Calmodulin from Fistulifera solaris presents a binder with two kinds of chemistry at once: oily patches of methionine, leucine and phenylalanine, and acidic residues around their edges. A helical minibinder has to cover the former without stranding the latter away from water or a partner. Everything said here about binding, structures and outcomes alike, comes from computational prediction rather than measurement.

The target sequence was: MGFSEDEIKEYQELYEAFSQDKDGNDRGYIEAKDFREYVRMIGGNPSEKKLDEWVKKVGKKIDFQTLLKFIPTVLAEDKDSVEDLIECFRVFDKDGSGFISIQELRHIYCGMGEKFSNEEFAEMAKDIDDGSGMVAYEDFAKAILSGA

The 94-residue starting binder was: SIEKSLELLSDFYSSVEKYVEENTSDKKQKVKSLFELKKKYRKLVKAIKKKGLSLNKALFIFHLSALVIFQRYGIDPKPFYSKFIKFIRKYRKQ

Here is the predicted structure of the unmutated complex.
């Protein structure tokens, strides 16, 4: 119950991206596979078991009113900012090593920026660089965002 | 100041939003990518206001988030990468 009109409109626009057929006509529902994607997109992070339980609860064809009532349950499983940042880094970690290149980060922030000094970058990087030239990005994300 | 930080983040968010509008022809991918971008932006606005997240950290996080979203929805990051670099350099002078 605490959604603003703007939030409801945005949730509905996203829902309509799933509920409209190829001709742009609204079917009036989304399917279970679409619900699973919708949950992730709005910020939910349930286990697969939890997600299966939710699908059983909401049904096979889900209208927007049913979905809107369920969104608070999804958001109770919402990711925090640290997990969001880890996922961003993971995209660049194509081998799943847990690391990304510190030199690439430095070039982005020091080589481009008259205001982001090498000293500012070094301060940021010292919590995450183990001397290898690679960033253990889970530790880096925690160092940047934890404590808040 | 917090107000200045929020203004600069908003300017960057608007440039990313415009890039998606101009470089995404598929309506579904456009709606999905813009939704995720706005959600990331709103979380960063809240972090600046309530947790004291610095503008530099917010821009860093949003930049990475946008690149991930571009890759997820088939949006070419290369033309934006050059624009992003120039944008960040300009605003980091402040």
């Amino acid at each position: 119950m605490g959604f603003s009109e703007d939030e409801i409109k945005e949730y509905q626009e996203l829902y309509e991206a799933f509920s409209q057929d190829k001709d742009g006509n609204d079917r009036g529902y989304i399917e279970a596979k679409d619900f699973r994607e919708y949950v992730r997109m709005i910020g939910g992070n349930p286990s697969e078991k939890k997600l299966d339980e939710w699908v059983k609860k909401v049904g096979k064809k889900i209208d927007f009113q049913t979905l809107l009532k369920f969104i608070p349950t999804v958001l109770a499983e919402d990711k925090d900012s640290v997990e969001d940042l880890i996922e961003c880094f993971r995209v660049f970690d194509k081998d799943g090593s847990g690391f990304i290149s510190i030199q690439e980060l430095r070039h982005i922030y020091c080589g481009m920026g008259e205001k982001f000094s090498n000293e500012e970058f070094a301060e940021m990087a010292k919590d995450i660089d183990d001397g290898s030239g690679m960033v253990a990005y889970e530790d880096f994300a925690k160092a940047i965002l934890s404590g808040a | 100041s917090i107000e200045k930080s929020l203004e600069l983040l908003s300017d960057f968010y608007s440039s990313v939003e415009k890039y998606v509008e101009e470089n995404t022809s598929d309506k579904k991918q456009k709606v999905k990518s813009l939704f995720e971008l706005k959600k990331k932006y709103r979380k960063l606005v809240k972090a600046i206001k309530k947790k004291g997240l610095s503008l530099n950290k917010a821009l860093f996080i949003f930049h990475l988030s946008a690149l991930v979203i571009f890759q997820r929805y088939g949006i070419d990051p290369k033309p934006f990468y050059s624009k992003f670099i120039k944008f960040i350099r300009k605003y980091r002078k402040q």

In the starting model, binder helix 2 lay across the target's N-terminal lobe, while helix 3 met hydrophobic residues of its C-terminal lobe. Every mutation was made in the binder, and each step was compared with the parent sequence, the best design up to that point.

## Step 1: S65V

Binder S65, on helix 3, only grazed target C88. Replacing it with valine was predicted to be advantageous, and S65V entered the parent sequence. The valine itself merely brushed target L85, but binder I61, V68 and Y81 gained contacts with target I144, F92 and I108, respectively, while binder F60 left target Y109. A nonpolar residue here may have helped the surrounding face settle into the lobe.

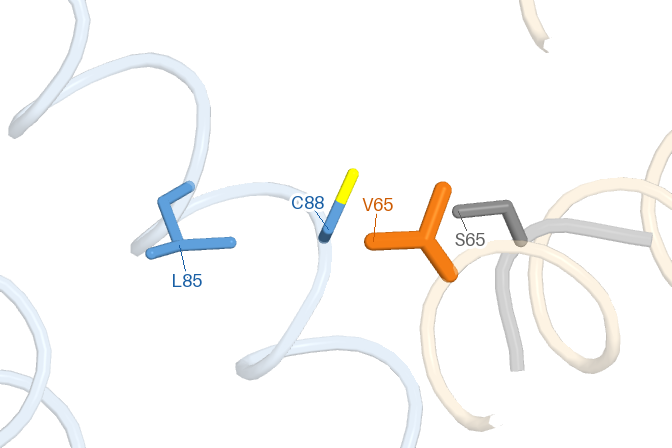
S65V beside target L85 and C88, with the old side chain in gray, the new one in orange and target residues in blue. Here and below, any dashes link polar atoms that lie close in one sampled model; some don't hold up in repeat predictions, and the text doesn't count them.

## Step 2: K51N

Binder K51, on helix 2, lay in glancing contact with target I144 and S146. Asparagine was predicted to be tolerated, with no clear gain, and was not kept. It rested against target G147, near the end of the chain, where a contact probably contributed little.

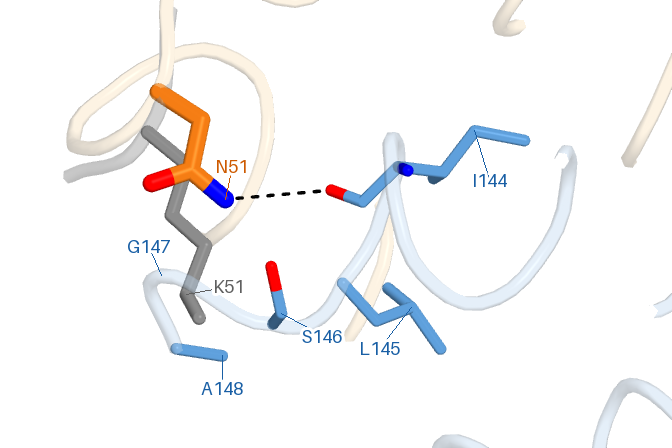
K51N with target residues I144 through A148.

## Step 3: R42H and I85V

Binder R42 formed a salt bridge with target E10, and binder I85, on helix 4, lay against target Y109, E114, K115 and F116. Together the mutations were predicted to be damaging, so the parent sequence stood. Histidine found no lasting partner, and valine no longer reached Y109. Either the lost charge pair or the reduced packing could have been responsible.

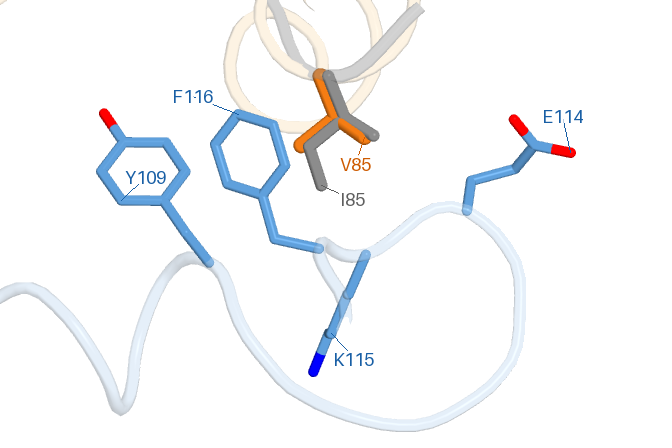
I85V with target Y109, E114, K115 and F116.

## Step 4: K32H and I88L

Binder K32 ran alongside target F18 and M41 and paired its charge with target E37, while binder I88 touched target F116. This combination was predicted to be severely damaging and was discarded. Histidine kept the nonpolar contacts and added target L14 but lost the salt bridge; leucine kept F116 and added target M124. The missing charge was a plausible cause, although the two mutations were not separated.

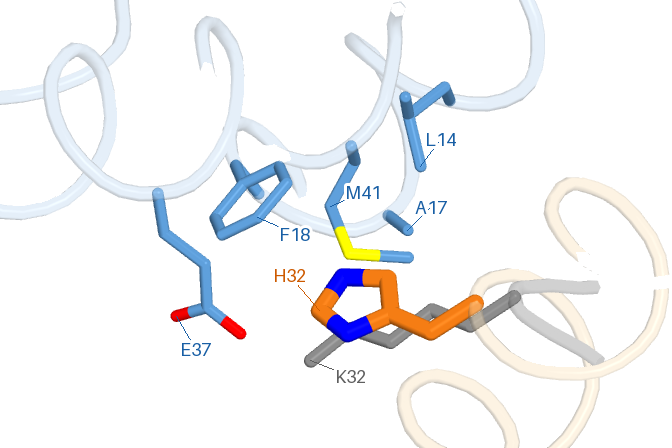
K32H among target L14, A17, F18, E37 and M41.

## Step 5: K39L and R42E

On helix 2, binder K39 skimmed target M41, I42 and G43, and binder R42 held its salt bridge to target E10. The double mutation was predicted to be damaging and was dropped. Leucine settled against target I42, but glutamate had no consistent contact. Putting an acid where arginine had balanced E10 probably hurt, though the leucine's own effect remained unknown.

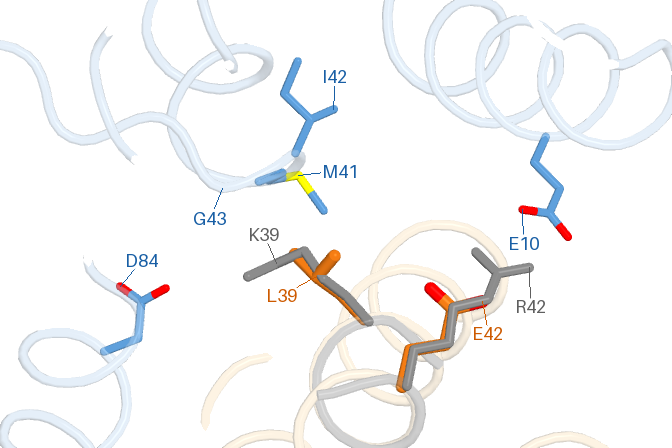
K39L and R42E with target E10, M41, I42, G43 and D84.

## Step 6: K38R and K43M

Both binder lysines made salt bridges, K38 with target E10 and K43 with target D84, and K43 also touched target S81. The pair of mutations was predicted to be advantageous, and both joined S65V in the parent sequence. Arginine stayed against E10, methionine reached target L85 and L145, and binder K51 picked up target G147. Trading a charge pair for flexible hydrophobic packing may have paid off, but the arginine could also have contributed.

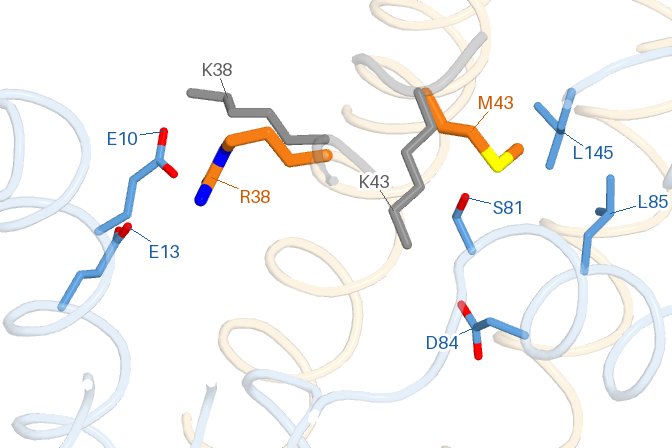
K38R and K43M with target E10, E13, S81, D84, L85 and L145.

## Step 7: K51N

In the updated parent sequence, binder K51 leaned on target G147. Asparagine was again predicted to be tolerated, and again the lysine stayed. The amide added hydrogen bonds to the backbone of target I144 and L145, while binder L64 and Y81 lost some packing elsewhere. Such bonds may gain little when they simply replace bonds to water.

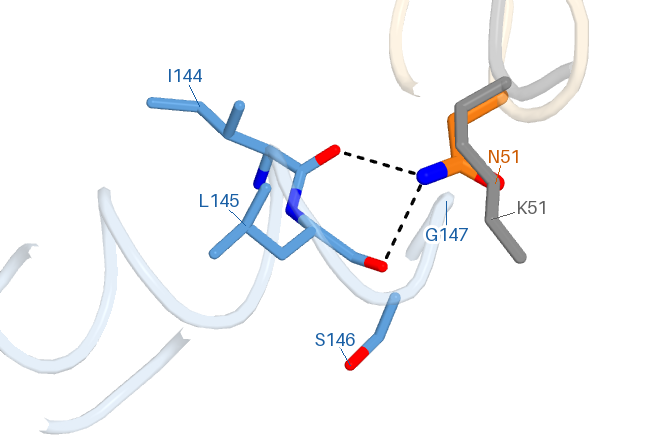
K51N beside target I144, L145, S146 and G147.

## Step 8: K40F

Binder K40 was paired with target D84. Phenylalanine here was predicted to be tolerated, leaving the parent sequence unchanged. The ring covered target D84, L85 and C88, and binder K39 took over the salt bridge, but binder M43 lost L85. The interface seemed to have redistributed its contacts without a net benefit.

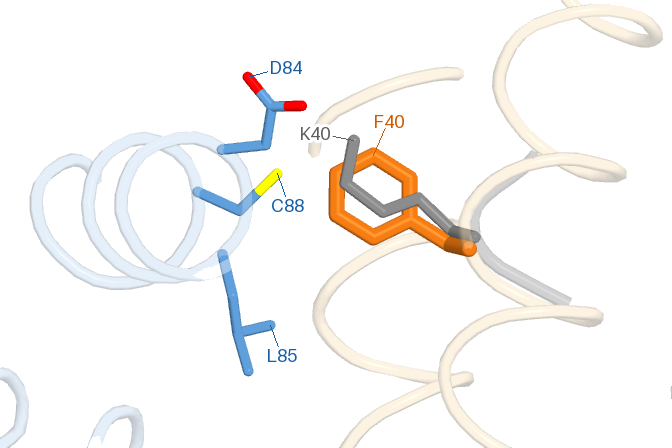
K40F with target D84, L85 and C88.

## Step 9: V68A

Binder V68, on helix 3, sat against target C88, V91 and F92. Trimming it to alanine was predicted to be tolerated, though the mutation was not carried forward. Alanine touched the same residues, and binder L67 now also met F92. The helix probably lay close enough to this patch for a methyl group to suffice.

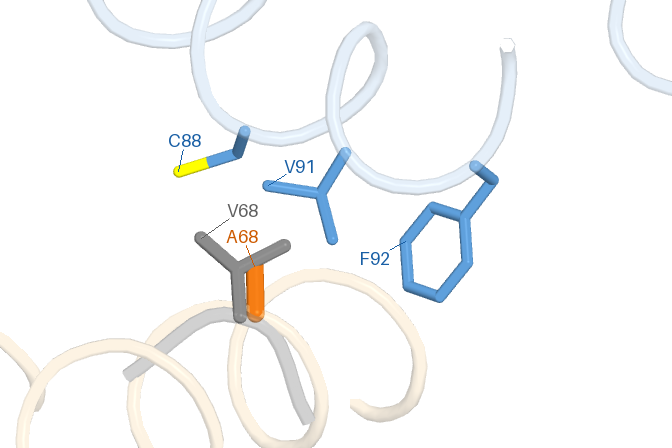
V68A against target C88, V91 and F92.

## Step 10: R92Y

Binder R92, on helix 4, rested on target E123. The swap to tyrosine was predicted to be tolerated, and the parent sequence retained arginine. Tyrosine kept E123, contacted target M124 and hydrogen-bonded to its backbone. This position apparently did not depend on a positive charge, and the extra contacts brought no evident reward.

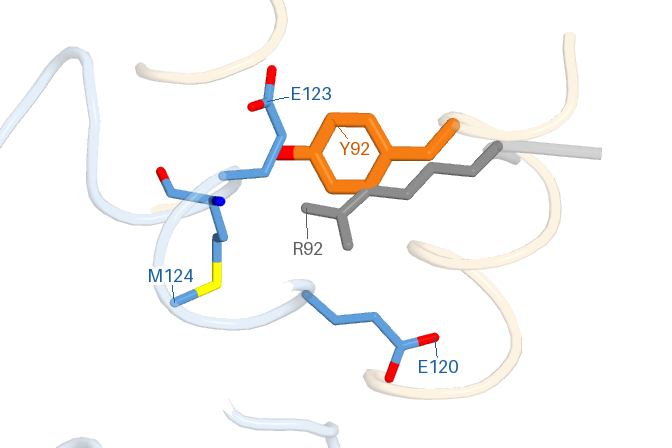
R92Y near target E120, E123 and M124.

## Step 11: R42W

Binder R42, the salt-bridge partner of target E10, was now mutated alone. Tryptophan was predicted to be damaging and was rejected. It made no stable contact with the target, and packing around target Y109 also rearranged. Histidine, glutamate and tryptophan had all lost the link to E10, which suggested that a long, positively charged side chain mattered here.

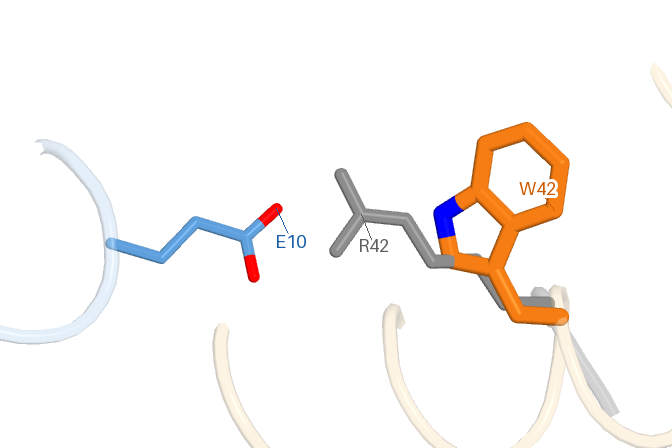
R42W with target E10.

## Step 12: F60W and L64V

On helix 3, binder F60 contacted target L105, M124 and I128, and binder L64 contacted target F89, F92 and L105. Enlarging one while shrinking the other was predicted to be tolerated; neither mutation was adopted. Tryptophan added target F89 and F140 and a hydrogen bond to target Y109, whereas valine gave up L105. The gain and loss may have offset each other.

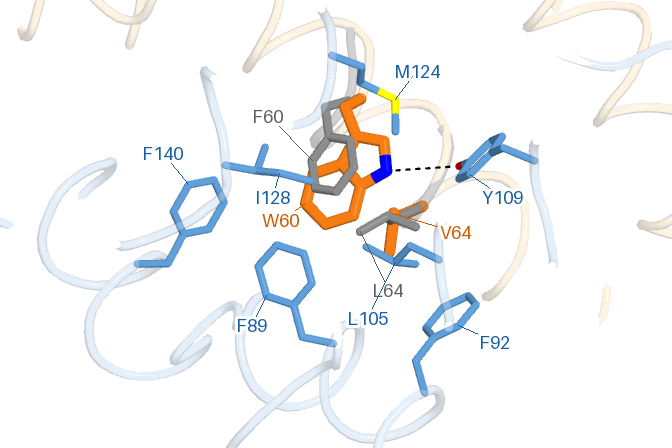
F60W and L64V among target F89, F92, L105, Y109, M124, I128 and F140.

## Step 13: F84Y

Binder F84, on helix 4, lay against target Y109 and M124. The added hydroxyl was predicted to be tolerated, and the parent sequence stayed as it was. Tyrosine preserved those contacts and also reached target F116, so the shared aromatic ring probably did most of the work.

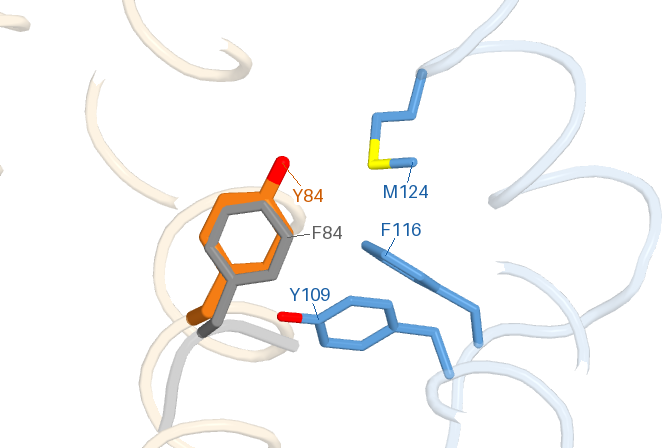
F84Y with target Y109, F116 and M124.

## Step 14: K32N

Binder K32 still combined packing against target F18 and M41 with a salt bridge to target E37. On its own, asparagine was predicted to be damaging, and lysine was retained. The shorter, neutral side chain held none of those contacts, and binder K28 and L64 lost packing too. Read alongside K32H, this suggested that lysine suited the site by offering both a hydrocarbon stem and a charged tip.

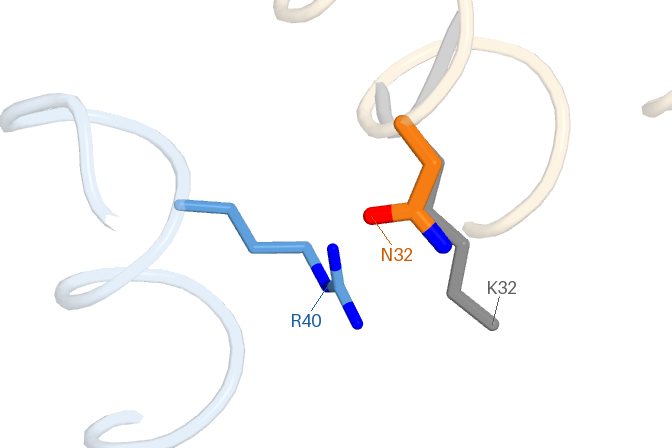
K32N with target R40, the old binder overlaid on the new pose.

## Step 15: I61V

Binder I61, on helix 3, touched target F89, F140 and I144. Shortening it to valine was predicted to be advantageous, and I61V passed into the parent sequence. Valine kept the phenylalanines and let go of I144, while neighboring binder F60 gained target F140. Less bulk may have allowed a closer fit, although the contacts alone did not establish that.

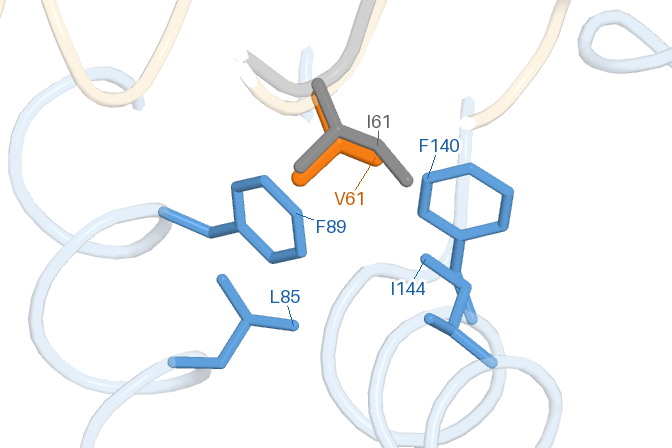
I61V beside target L85, F89, F140 and I144.

## Step 16: V31W and I85D

Binder V31 met target A17, and binder I85 lay against target Y109, K115 and F116. These mutations together were predicted to be severely damaging and were not kept. The binder shifted on the target: tryptophan now touched target E10, E13 and L14, aspartate retained only K115, and binder K27, K28 and K32 lost contacts. A bulky ring could have displaced helix 2, and a carboxylate was likely a poor match for the aromatic patch, but their shares could not be distinguished.

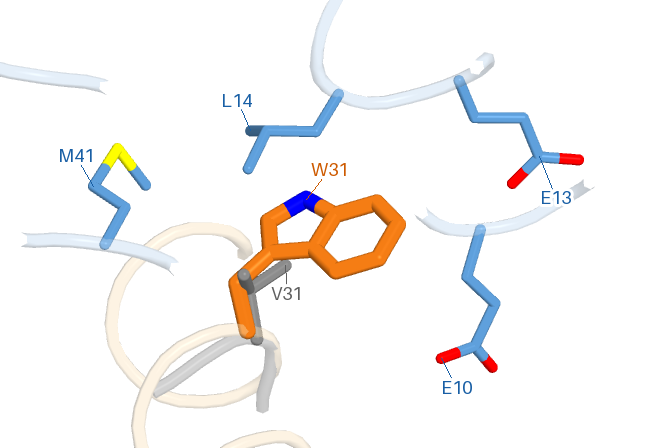
V31W with target E10, E13, L14 and M41, the old binder overlaid on the new pose.

## The resulting design and what the target favored

The best design came from step 15 and carried S65V, K38R, K43M and I61V. Together they were predicted to be strongly advantageous relative to the start, and the interface was modelled with confidence.

Its sequence was: SIEKSLELLSDFYSSVEKYVEENTSDKKQKVKSLFELRKKYRMLVKAIKKKGLSLNKALFVFHLVALVIFQRYGIDPKPFYSKFIKFIRKYRKQ

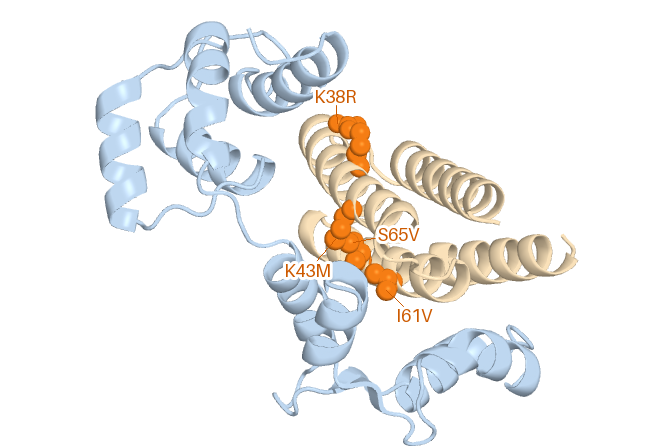
The final complex, with the target in pale blue, the binder in pale orange and side chains that differ from the start as orange spheres.

In the target's C-terminal lobe, the predictions favored a well-fitted hydrophobic face. Binder F60, V61, L64 and V68 covered the surface around target F89, F92, L105 and F140, with valine preferred to isoleucine at 61 and to serine at 65. Binder Y81, F84, I85 and I88 extended that face over target Y109, F116 and M124. Binder M43 reached target L85 and L145, though its benefit was seen only together with R38.

Against the N-terminal lobe, the predictions favored long, positively charged side chains: binder K32 for target E37, and binder R42, accompanied by R38, for target E10. They argued against giving up the charge at 32 or 42 and against combining a bulky residue at 31 with an acid at 85. Extra contacts at binder positions 40, 51, 84 and 92 brought no clear predicted advantage.